User: What chemical problem does this site on a plasmid stabilization protein from Saganbacteria pose for an antibody Fv?

Target: MIYFFKPSFKRLFKKLQALKRDQVLEAIEALKIVLESKKSIEGLGLKLLSNNIWEIRSSLKDRIIFTFDDEIITFVLVGNHDEVKRYLKNL

Starting Fv: VH: DVQLVESGGGLVQPGGSRKLSCSASGFTFSKANMHWVRQAPEKGLEWVAYIAMIVDVQYYADTVKGRFTISRDDPKNTLFLQMTSLRSEDTAMYYCVRSDSPRRGSDLDFWGQGTTLTVSS VL: DIVMTQATSSVPVTPGESVSISCRSSKSLLDDDGYNLLYWFLQRPGQSPQLLIYRASNRYSGVPDRFSGSGSGTAFTLTISRLEAEDVGVYYCMQNLEDPRTFGAGTKLELK

Predicted complex (target, then binder):
């Protein structure tokens, strides 16, 4: 697996409160475990949104959006439910 | 045993430059968020800079923004602080500080011994 | 920036007594999930700071149960029951809500 972070993700990550940033990092590490070892992790909330666009949860309110293609994972944004809906609408 | 060993301090002229290093061992360095925190003589603690694990993201205190650059070399287990345009108010003990696991809720949970920077004419 | 205030700079103490150290913040330290992001550190003479309490009331690993933290929002207290000689040093509070992270000026405990 190869992991990339888009500038959009980095910008949104920097605006988070400190504990929220840590929750995002933990969710990314949990995702790596699921993808690399095929182990299930409860509470991650991994789901396919559209085409090759996926979501995981980092907190009650926040989601991480990424694309997954040919063992390449690109993190695109982190945001709340409404922000995720806007992303999907603009596809 | 967790160890953080800072180096690269010493005496520097105002306007000069210096690069601090921190060698880490006893934990998975690439899975830790890292900080620089400084303590001036007879003053309290001041957070200086932070670099996130995994994501290439850095934060700086306003007092050092544009002059200091935090960086990390994960294969070498090393944290850096590149300092330029040094001023007398940058004189302090500089600590390398770890935040290992956000799920445990602890942050800044291990501190090195520090290295002293003195900026004086 | 969030200003952290420790109103008392020094407290003379005697082993065996209980002592409380106060910390106030200029802004509520409750995050969006209801956690109080207030941390306490001890710096013993000649040593680096060490973490005692995280998220206002949780003892870090290896910290004796005579240390307890309390408070919420903008007002916090560290209490040391049955103080021991090794507990002398400077106690700092820190907010971990937002950058820049900021510390109080410290409260020094000294033996009488």
């Amino acid at each position: 697996m190869i992991y990339f972070f888009k500038p959009s993700f980095k910008r949104l990550f920097k605006k988070l409160q400190a504990l929220k940033r840590d929750q995002v990092l933990e969710a990314i590490e949990a995702l790596k475990i699921v993808l690399e070892s095929k182990k299930s992790i409860e509470g991650l909330g991994l789901k396919l949104l559209s085409n090759n666009i996926w979501e995981i949860r980092s907190s009650l309110k926040d989601r991480i959006i990424f694309t997954f293609d040919d063992e390449i994972i690109t993190f695109v944004l982190v945001g709340n439910h409404d922000e995720v809906k806007r992303y999907l609408k603009n596809l | 045993d967790v160890q953080l060993v800072e180096s690269g301090g010493g005496l520097v002229q105002p306007g000069g430059s210096r690069k601090l290093s921190c060698s880490a061992s006893g934990f998975t360095f690439s899975k830790a968020n890292m900080h620089w925190v400084r303590q001036a003589p007879e003053k309290g603690l001041e957070w200086v800079a932070y670099i996130a694990m995994i994501v290439d993201v850095q934060y700086y205190a306003d007092t050092v923004k544009g002059r200091f650059t935090i960086s990390r070399d994960d294969p070498k287990n090393t944290l850096f602080l590149q300092m330029t345009s040094l001023r007398s108010e940058d004189t302090a003990m500089y600590y390398c500080v770890r935040s290992d696991s956000p799920r445990r809720g602890s942050d800044l949970d291990f501190w090195g011994q520090g290295t002293t920077l003195t900026v004086s004419s | 920036d969030i200003v952290m205030t420790q109103a008392t700079s020094s407290v003379p103490v005697t082993p065996g007594e209980s002592v409380s150290i106060s910390c106030r913040s200029s802004k509520s330290l409750l995050d969006d999930d209801g956690y109080n992001l207030l941390y306490w550190f001890l710096q013993r003479p000649g040593q680096s700071p060490q973490l005692l309490i995280y998220r206002a009331s949780n003892r870090y690993s290896g910290v004796p149960d005579r240390f307890s933290g309390s408070g919420s929002g903008t007002a916090f207290t560290l209490t040391i029951s049955r103080l021991e000689a090794e507990d002398v040093g400077v106690y700092y509070c820190m907010q971990n809500l937002e950058d820049p992270r900021t510390f109080g000026a410290g409260t020094k405990l000294e033996l009488k």

Reply: The site is mostly helical and mixes hydrophobic side chains with charges of both signs, so a binder has to cover the former while finding partners for the latter. All structures and outcomes here are computed predictions, which real binding may not follow.

Numbering is sequential along each chain, and binder residues are marked VH or VL. In the starting Fv, our first reference, CDR-H2 covers target Phe5, Phe13 and Leu25. Salt bridges join VH Lys31 to target Glu29, VH Asp56 to target Lys10, VL Asp33 to target Lys20 and VL Asp99 to target Arg21.

User: What does VH I54M do?

Reply: This mutant ranks higher and becomes the reference. Isoleucine at this CDR-H2 position lies against target Phe5, Leu25 and Glu29. Methionine keeps those contacts and also reaches target Ile28, so its longer, flexible chain probably fits the patch better. Elsewhere, a backbone hydrogen bond between VL Leu97 and target Ala18 is lost.

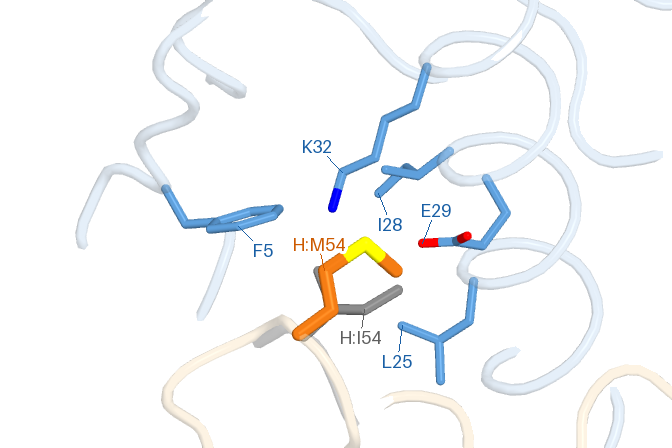
VH I54M, with the old side chain gray, the new one orange, and target Phe5, Leu25, Ile28, Glu29 and Lys32 blue. In every panel, a dashed line is a polar contact in that particular model; a bond that most other predictions lack is treated as absent in the text.

User: And VH Y50W/VL L97Y?

Reply: Predicted binding is improved, and both swaps are kept. VH Tyr50 only grazes target Arg21, whereas tryptophan rests against it, offering a broad ring of the kind that suits arginine. In CDR-L3, VL Tyr97 replaces leucine's packing against target Gln17 with a backbone hydrogen bond. VL Asp32 also gains a salt bridge to target Lys20, and VL Asn96 meets target Ala18. Neither swap can be credited alone.

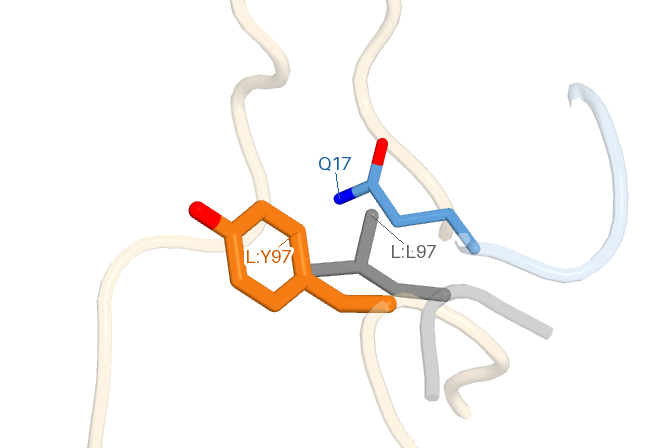
VL L97Y beside target Gln17.

User: How does VH P102L/VL D33Q fare?

Reply: It outperforms the reference in silico and replaces it. In CDR-H3, proline touches target Asp22 and Glu26, while leucine touches only Glu26. In CDR-L1, VL Gln33 trades aspartate's salt bridges with target Lys20 and Lys61 for a hydrogen bond to target Gln23. These contacts do not readily explain the gain.

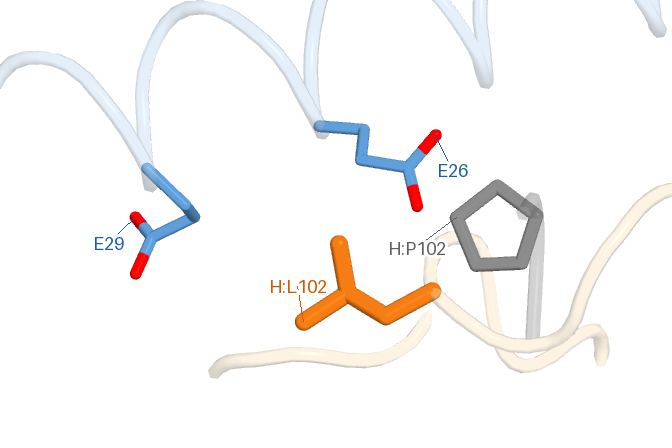
VH P102L near target Glu26 and Glu29, with the old binder laid onto the new pose.

User: What about VL Q33E/Y35S?

Reply: Predicted binding is essentially unchanged, so the reference stays. Glutamate exchanges the hydrogen bond to target Gln23 for a salt bridge with Lys20. The small serine loses tyrosine's contact with target Leu19, and VH Ser101 leaves target Asp22. The new charge pair may offset the lost packing.

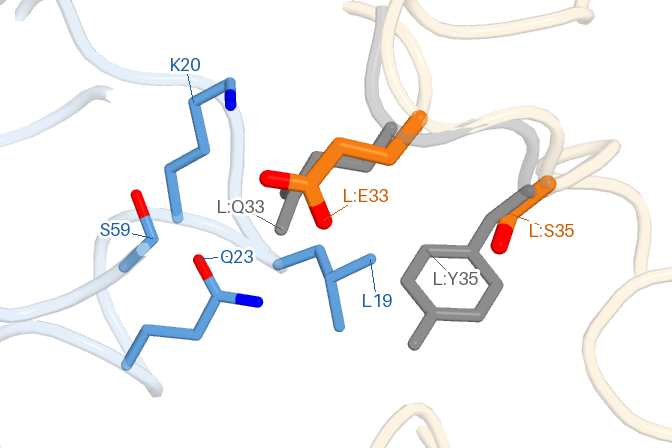
VL Q33E/Y35S with target Leu19, Lys20, Gln23 and Ser59.

User: What happens with VH M53L/VL D32W?

Reply: The mutant ranks far lower and is set aside. In the reference, VH Met53 lies against target Leu25 and Glu29, and VL Asp32 pairs with target Lys20. The mutant cannot be placed reliably, so its contacts are unknown. Branching in place of methionine, or a bulky neutral ring in place of the acid, could be responsible.

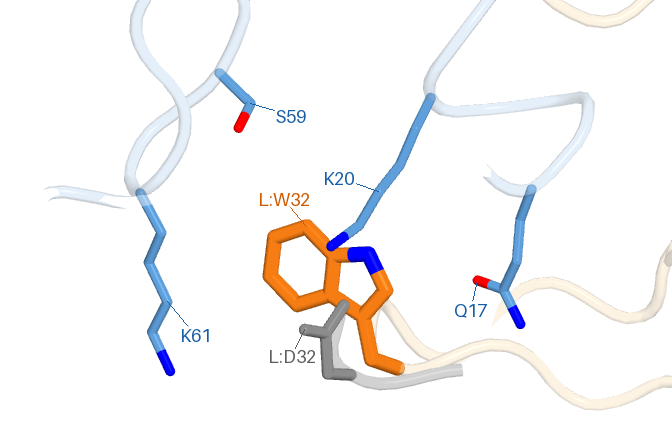
VL D32W with target Gln17, Lys20, Ser59 and Lys61.

User: And VH K31N/VL Y97P?

Reply: The predicted effect is strongly negative. In CDR-H1, asparagine gives up lysine's salt bridge to target Glu29 and hydrogen bonds to Lys32. With proline, the VL backbone hydrogen bond moves from target Gln17 to Leu19. VH Asn33 also loses target Asp22, and VH Met54 loses target Glu29, suggesting a disturbance that spreads beyond the swaps.

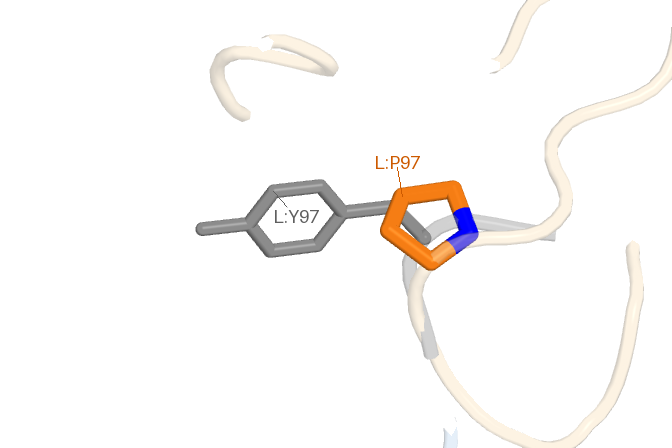
VL Y97P, with the old binder laid onto the new pose.

User: What does VH S101D/VL L37F do?

Reply: It underperforms in silico by a wide margin. VH Ser101 touches target Asp22, but aspartate makes no lasting contact, perhaps because the two acids repel. VH Leu102 meets that target residue instead. Phenylalanine keeps VL Leu37's contact with target Leu19, although its bulk could also carry a cost.

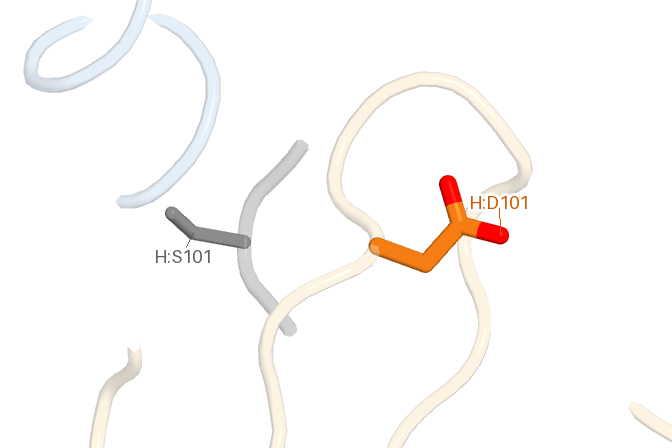
VH S101D, with the old binder laid onto the new pose.

User: How about VH V57I/L102V?

Reply: This pair is computed to be highly unfavorable. Isoleucine retains valine's contacts with target Lys10, Phe13 and Lys14, but nearby VH Ala52 and Val55 lose target Phe13 and Phe9, respectively. The extra carbon may displace CDR-H2. Meanwhile, the shorter VH Val102 no longer reaches target Glu26, and VH Ser101 loses target Asp22.

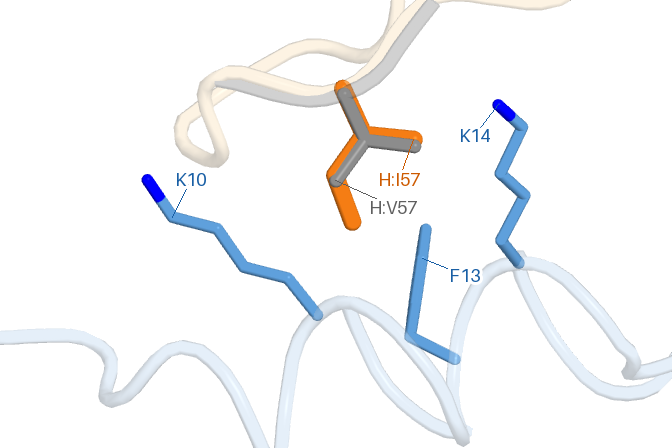
VH V57I beside target Lys10, Phe13 and Lys14.

User: And VH S101N/VL D31Q?

Reply: It ranks about level with the reference, which is retained. Where serine sits against target Asp22, asparagine only brushes Asp22, Leu25 and Glu26, and VH Leu102 loses its packing. VL Gln31 turns a faint contact with target Gln17 into a hydrogen bond, which may compensate.

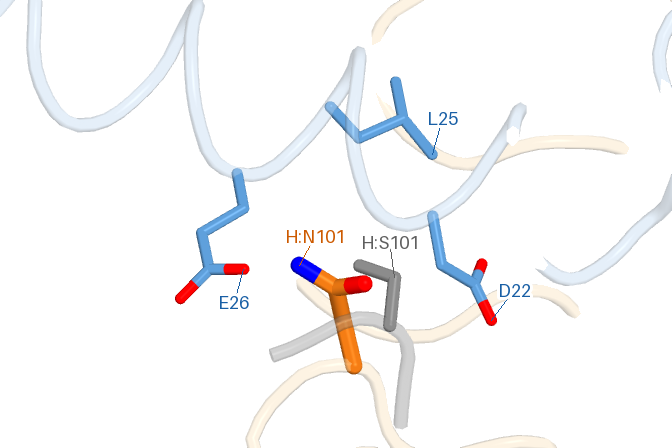
VH S101N near target Asp22, Leu25 and Glu26.

User: What comes of VH Y59K/VL D31A?

Reply: The predicted effect is neutral, and neither swap is kept. Lysine preserves tyrosine's packing against target Lys14 and adds a hydrogen bond to its backbone, but brings positive charge near target Arg21. These effects may cancel. VL Ala31, like the aspartate before it, hardly engages the target.

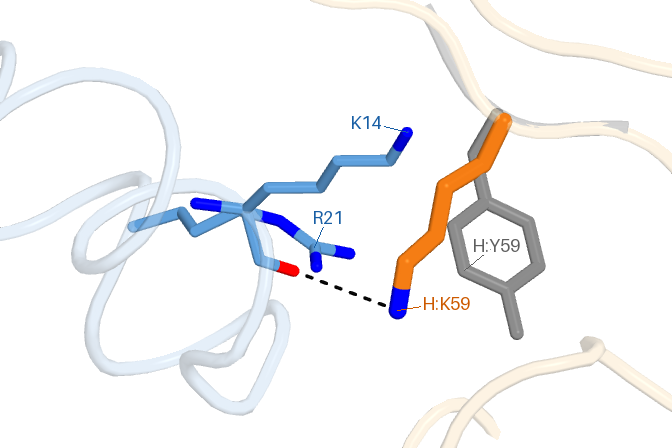
VH Y59K with target Lys14 and Arg21.

User: What about VH V57L/VL D32E?

Reply: Predicted binding is sharply reduced. Leucine keeps target Phe13 and Lys14 but loses Lys10, and VH Ala52 and Val55 lose the same aromatic contacts as in the isoleucine mutant. Glutamate still pairs with target Lys20, yet its longer chain approaches the like charge of target Asp62. Both swaps conserve chemistry, so shape and reach seem to matter.

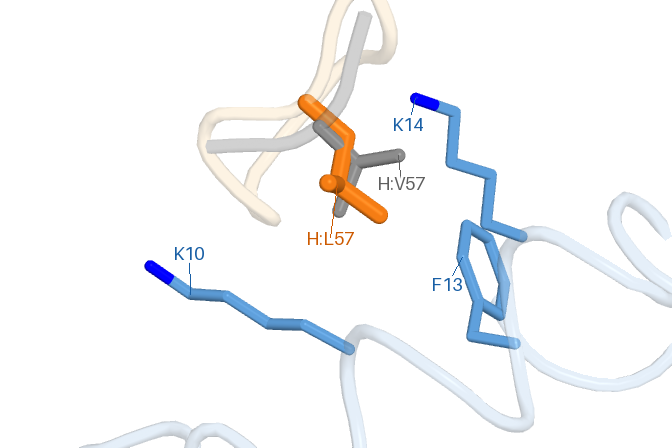
VH V57L beside target Lys10, Phe13 and Lys14.

User: And VL D32N/L37I?

Reply: This mutant ranks much lower. Neutral asparagine cannot keep the salt bridge and only skims target Lys20, while isoleucine loses leucine's contact with target Leu19. Packing by VL Asn96, VH Ser101 and VH Leu102 also disappears, so the changes in CDR-L1 may loosen neighboring loops.

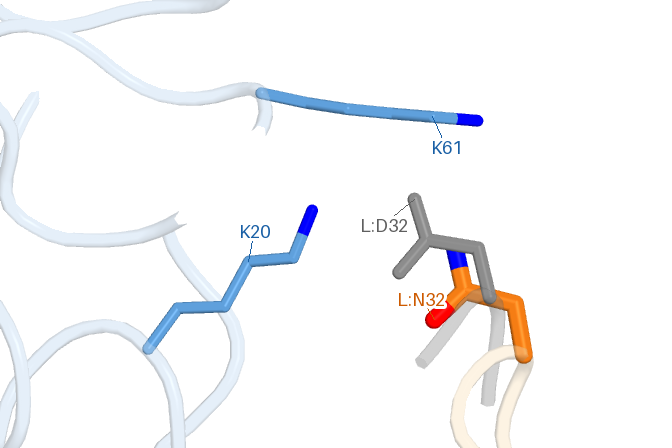
VL D32N near target Lys20 and Lys61.

User: How does VH S101G/L102N compare?

Reply: It performs about the same in silico, and the reference stays. The old contacts with target Asp22 and Glu26 vanish, and neither new residue finds a steady partner. That suggests this CDR-H3 packing contributes little, and that its loss alone is unlikely to explain the earlier drops.

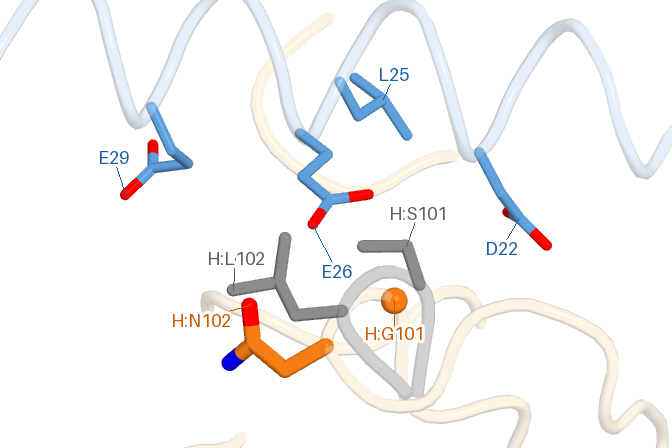
VH S101G/L102N with target Asp22, Leu25, Glu26 and Glu29.

User: What does VL D31F/N96T do?

Reply: It is computed to be very unfavorable. Phenylalanine lies against target Gln17, Leu19 and Lys20, where aspartate makes little contact, while threonine nearly loses asparagine's contact with target Ala18. The added packing does not rescue the pair, and the contacts leave the cause unclear.

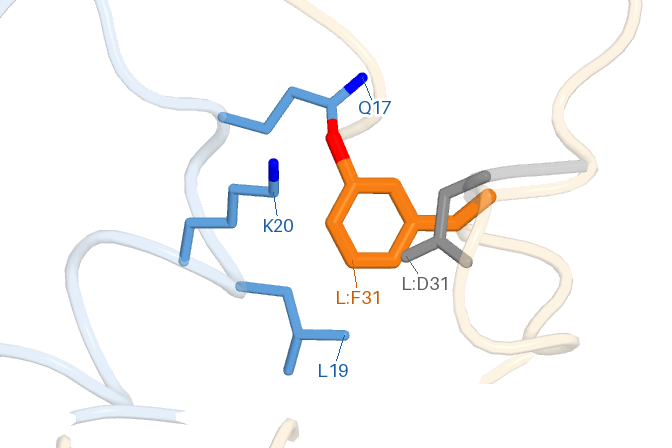
VL D31F beside target Gln17, Leu19 and Lys20.

User: And VH V57D/Q58E?

Reply: The mutant greatly underperforms in silico. Aspartate still touches target Phe13 and gains a salt bridge to Lys14, but target Lys10 loses both valine's packing and its salt bridge with VH Asp56. Glutamate keeps glutamine's backbone hydrogen bond to target Lys14. Placing charge against a phenylalanine, within a run of three acids, plausibly costs more than the new pair returns.

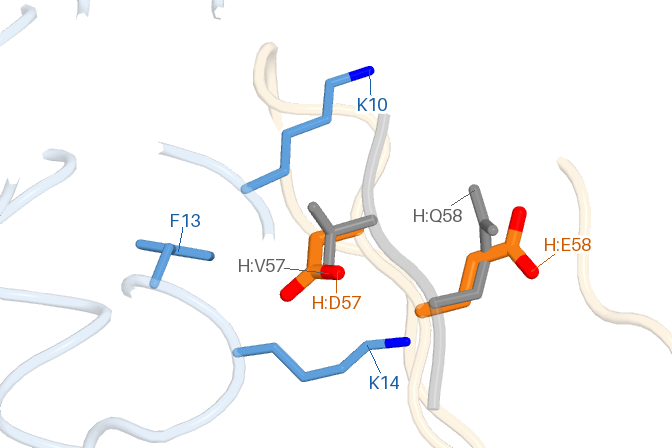
VH V57D/Q58E with target Lys10, Phe13 and Lys14.

User: What happens with VH D56L/VL D32I?

Reply: Predicted binding is greatly reduced. The reference's aspartates pair with target Lys10 and Lys20, respectively, which hydrophobic side chains cannot do. No dependable binding arrangement emerges for the mutant, so blaming the missing charges is an inference.

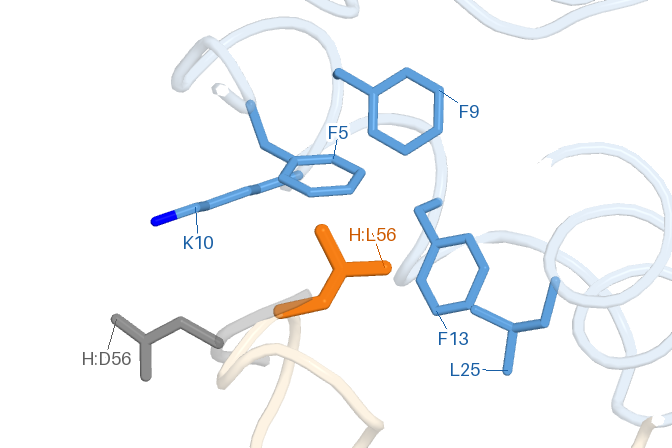
VH D56L with target Phe5, Phe9, Lys10, Phe13 and Leu25.

User: How about VH S106N?

Reply: Its rank is about the same, and the swap is not kept. Serine and asparagine both just brush target Asp22, consistent with a peripheral CDR-H3 position.

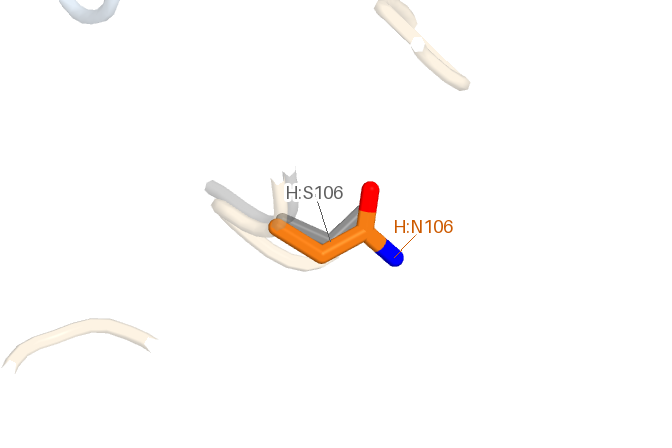
VH S106N in close-up.

User: Which design is best overall, and what does this target want from a binder?

Reply: The best carries VH Y50W/I54M/P102L and VL D33Q/L97Y. It ranks far higher than the start, and its interface is predicted with confidence.

Final Fv: VH: DVQLVESGGGLVQPGGSRKLSCSASGFTFSKANMHWVRQAPEKGLEWVAWIAMMVDVQYYADTVKGRFTISRDDPKNTLFLQMTSLRSEDTAMYYCVRSDSLRRGSDLDFWGQGTTLTVSS VL: DIVMTQATSSVPVTPGESVSISCRSSKSLLDDQGYNLLYWFLQRPGQSPQLLIYRASNRYSGVPDRFSGSGSGTAFTLTISRLEAEDVGVYYCMQNYEDPRTFGAGTKLELK

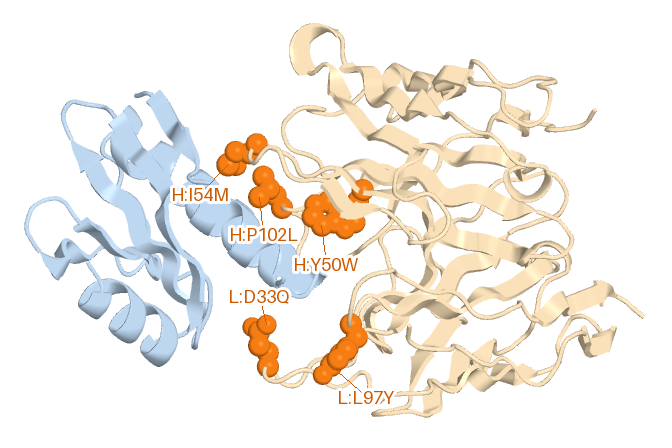
The whole final complex, with the target pale blue, the binder pale orange and side chains that differ from the start as orange spheres.

The predictions favor a hydrophobic CDR-H2 over target Phe5, Phe9, Phe13, Leu25 and Ile28, with flexible methionines at VH 53 and 54 and compact valines at VH 55 and 57. Only VH Met54 has its benefit isolated by a single swap. Alongside, the favored design sets aromatic VH Trp50 against target Arg21 and VL Leu37 against target Leu19, while VL Asn96 and Tyr97 meet target Ala18 and Gln17.

Around this packing, the predictions favor complementary charges: short acids at VH 56 and VL 32 for target Lys10 and Lys20, and lysine at VH 31 for target Glu29. They argue against removing those charges, enlarging or charging VH Val57, lengthening VL Asp32 or reshaping VL Leu37, although each warning rests on paired swaps. VH 59, 101, 102 and 106 and VL 31, 33 and 35 accept some substitutions with little predicted change, but an acid at VH 101, valine at VH 102 and an aromatic ring at VL 31 each appear in a mutant that ranks far lower.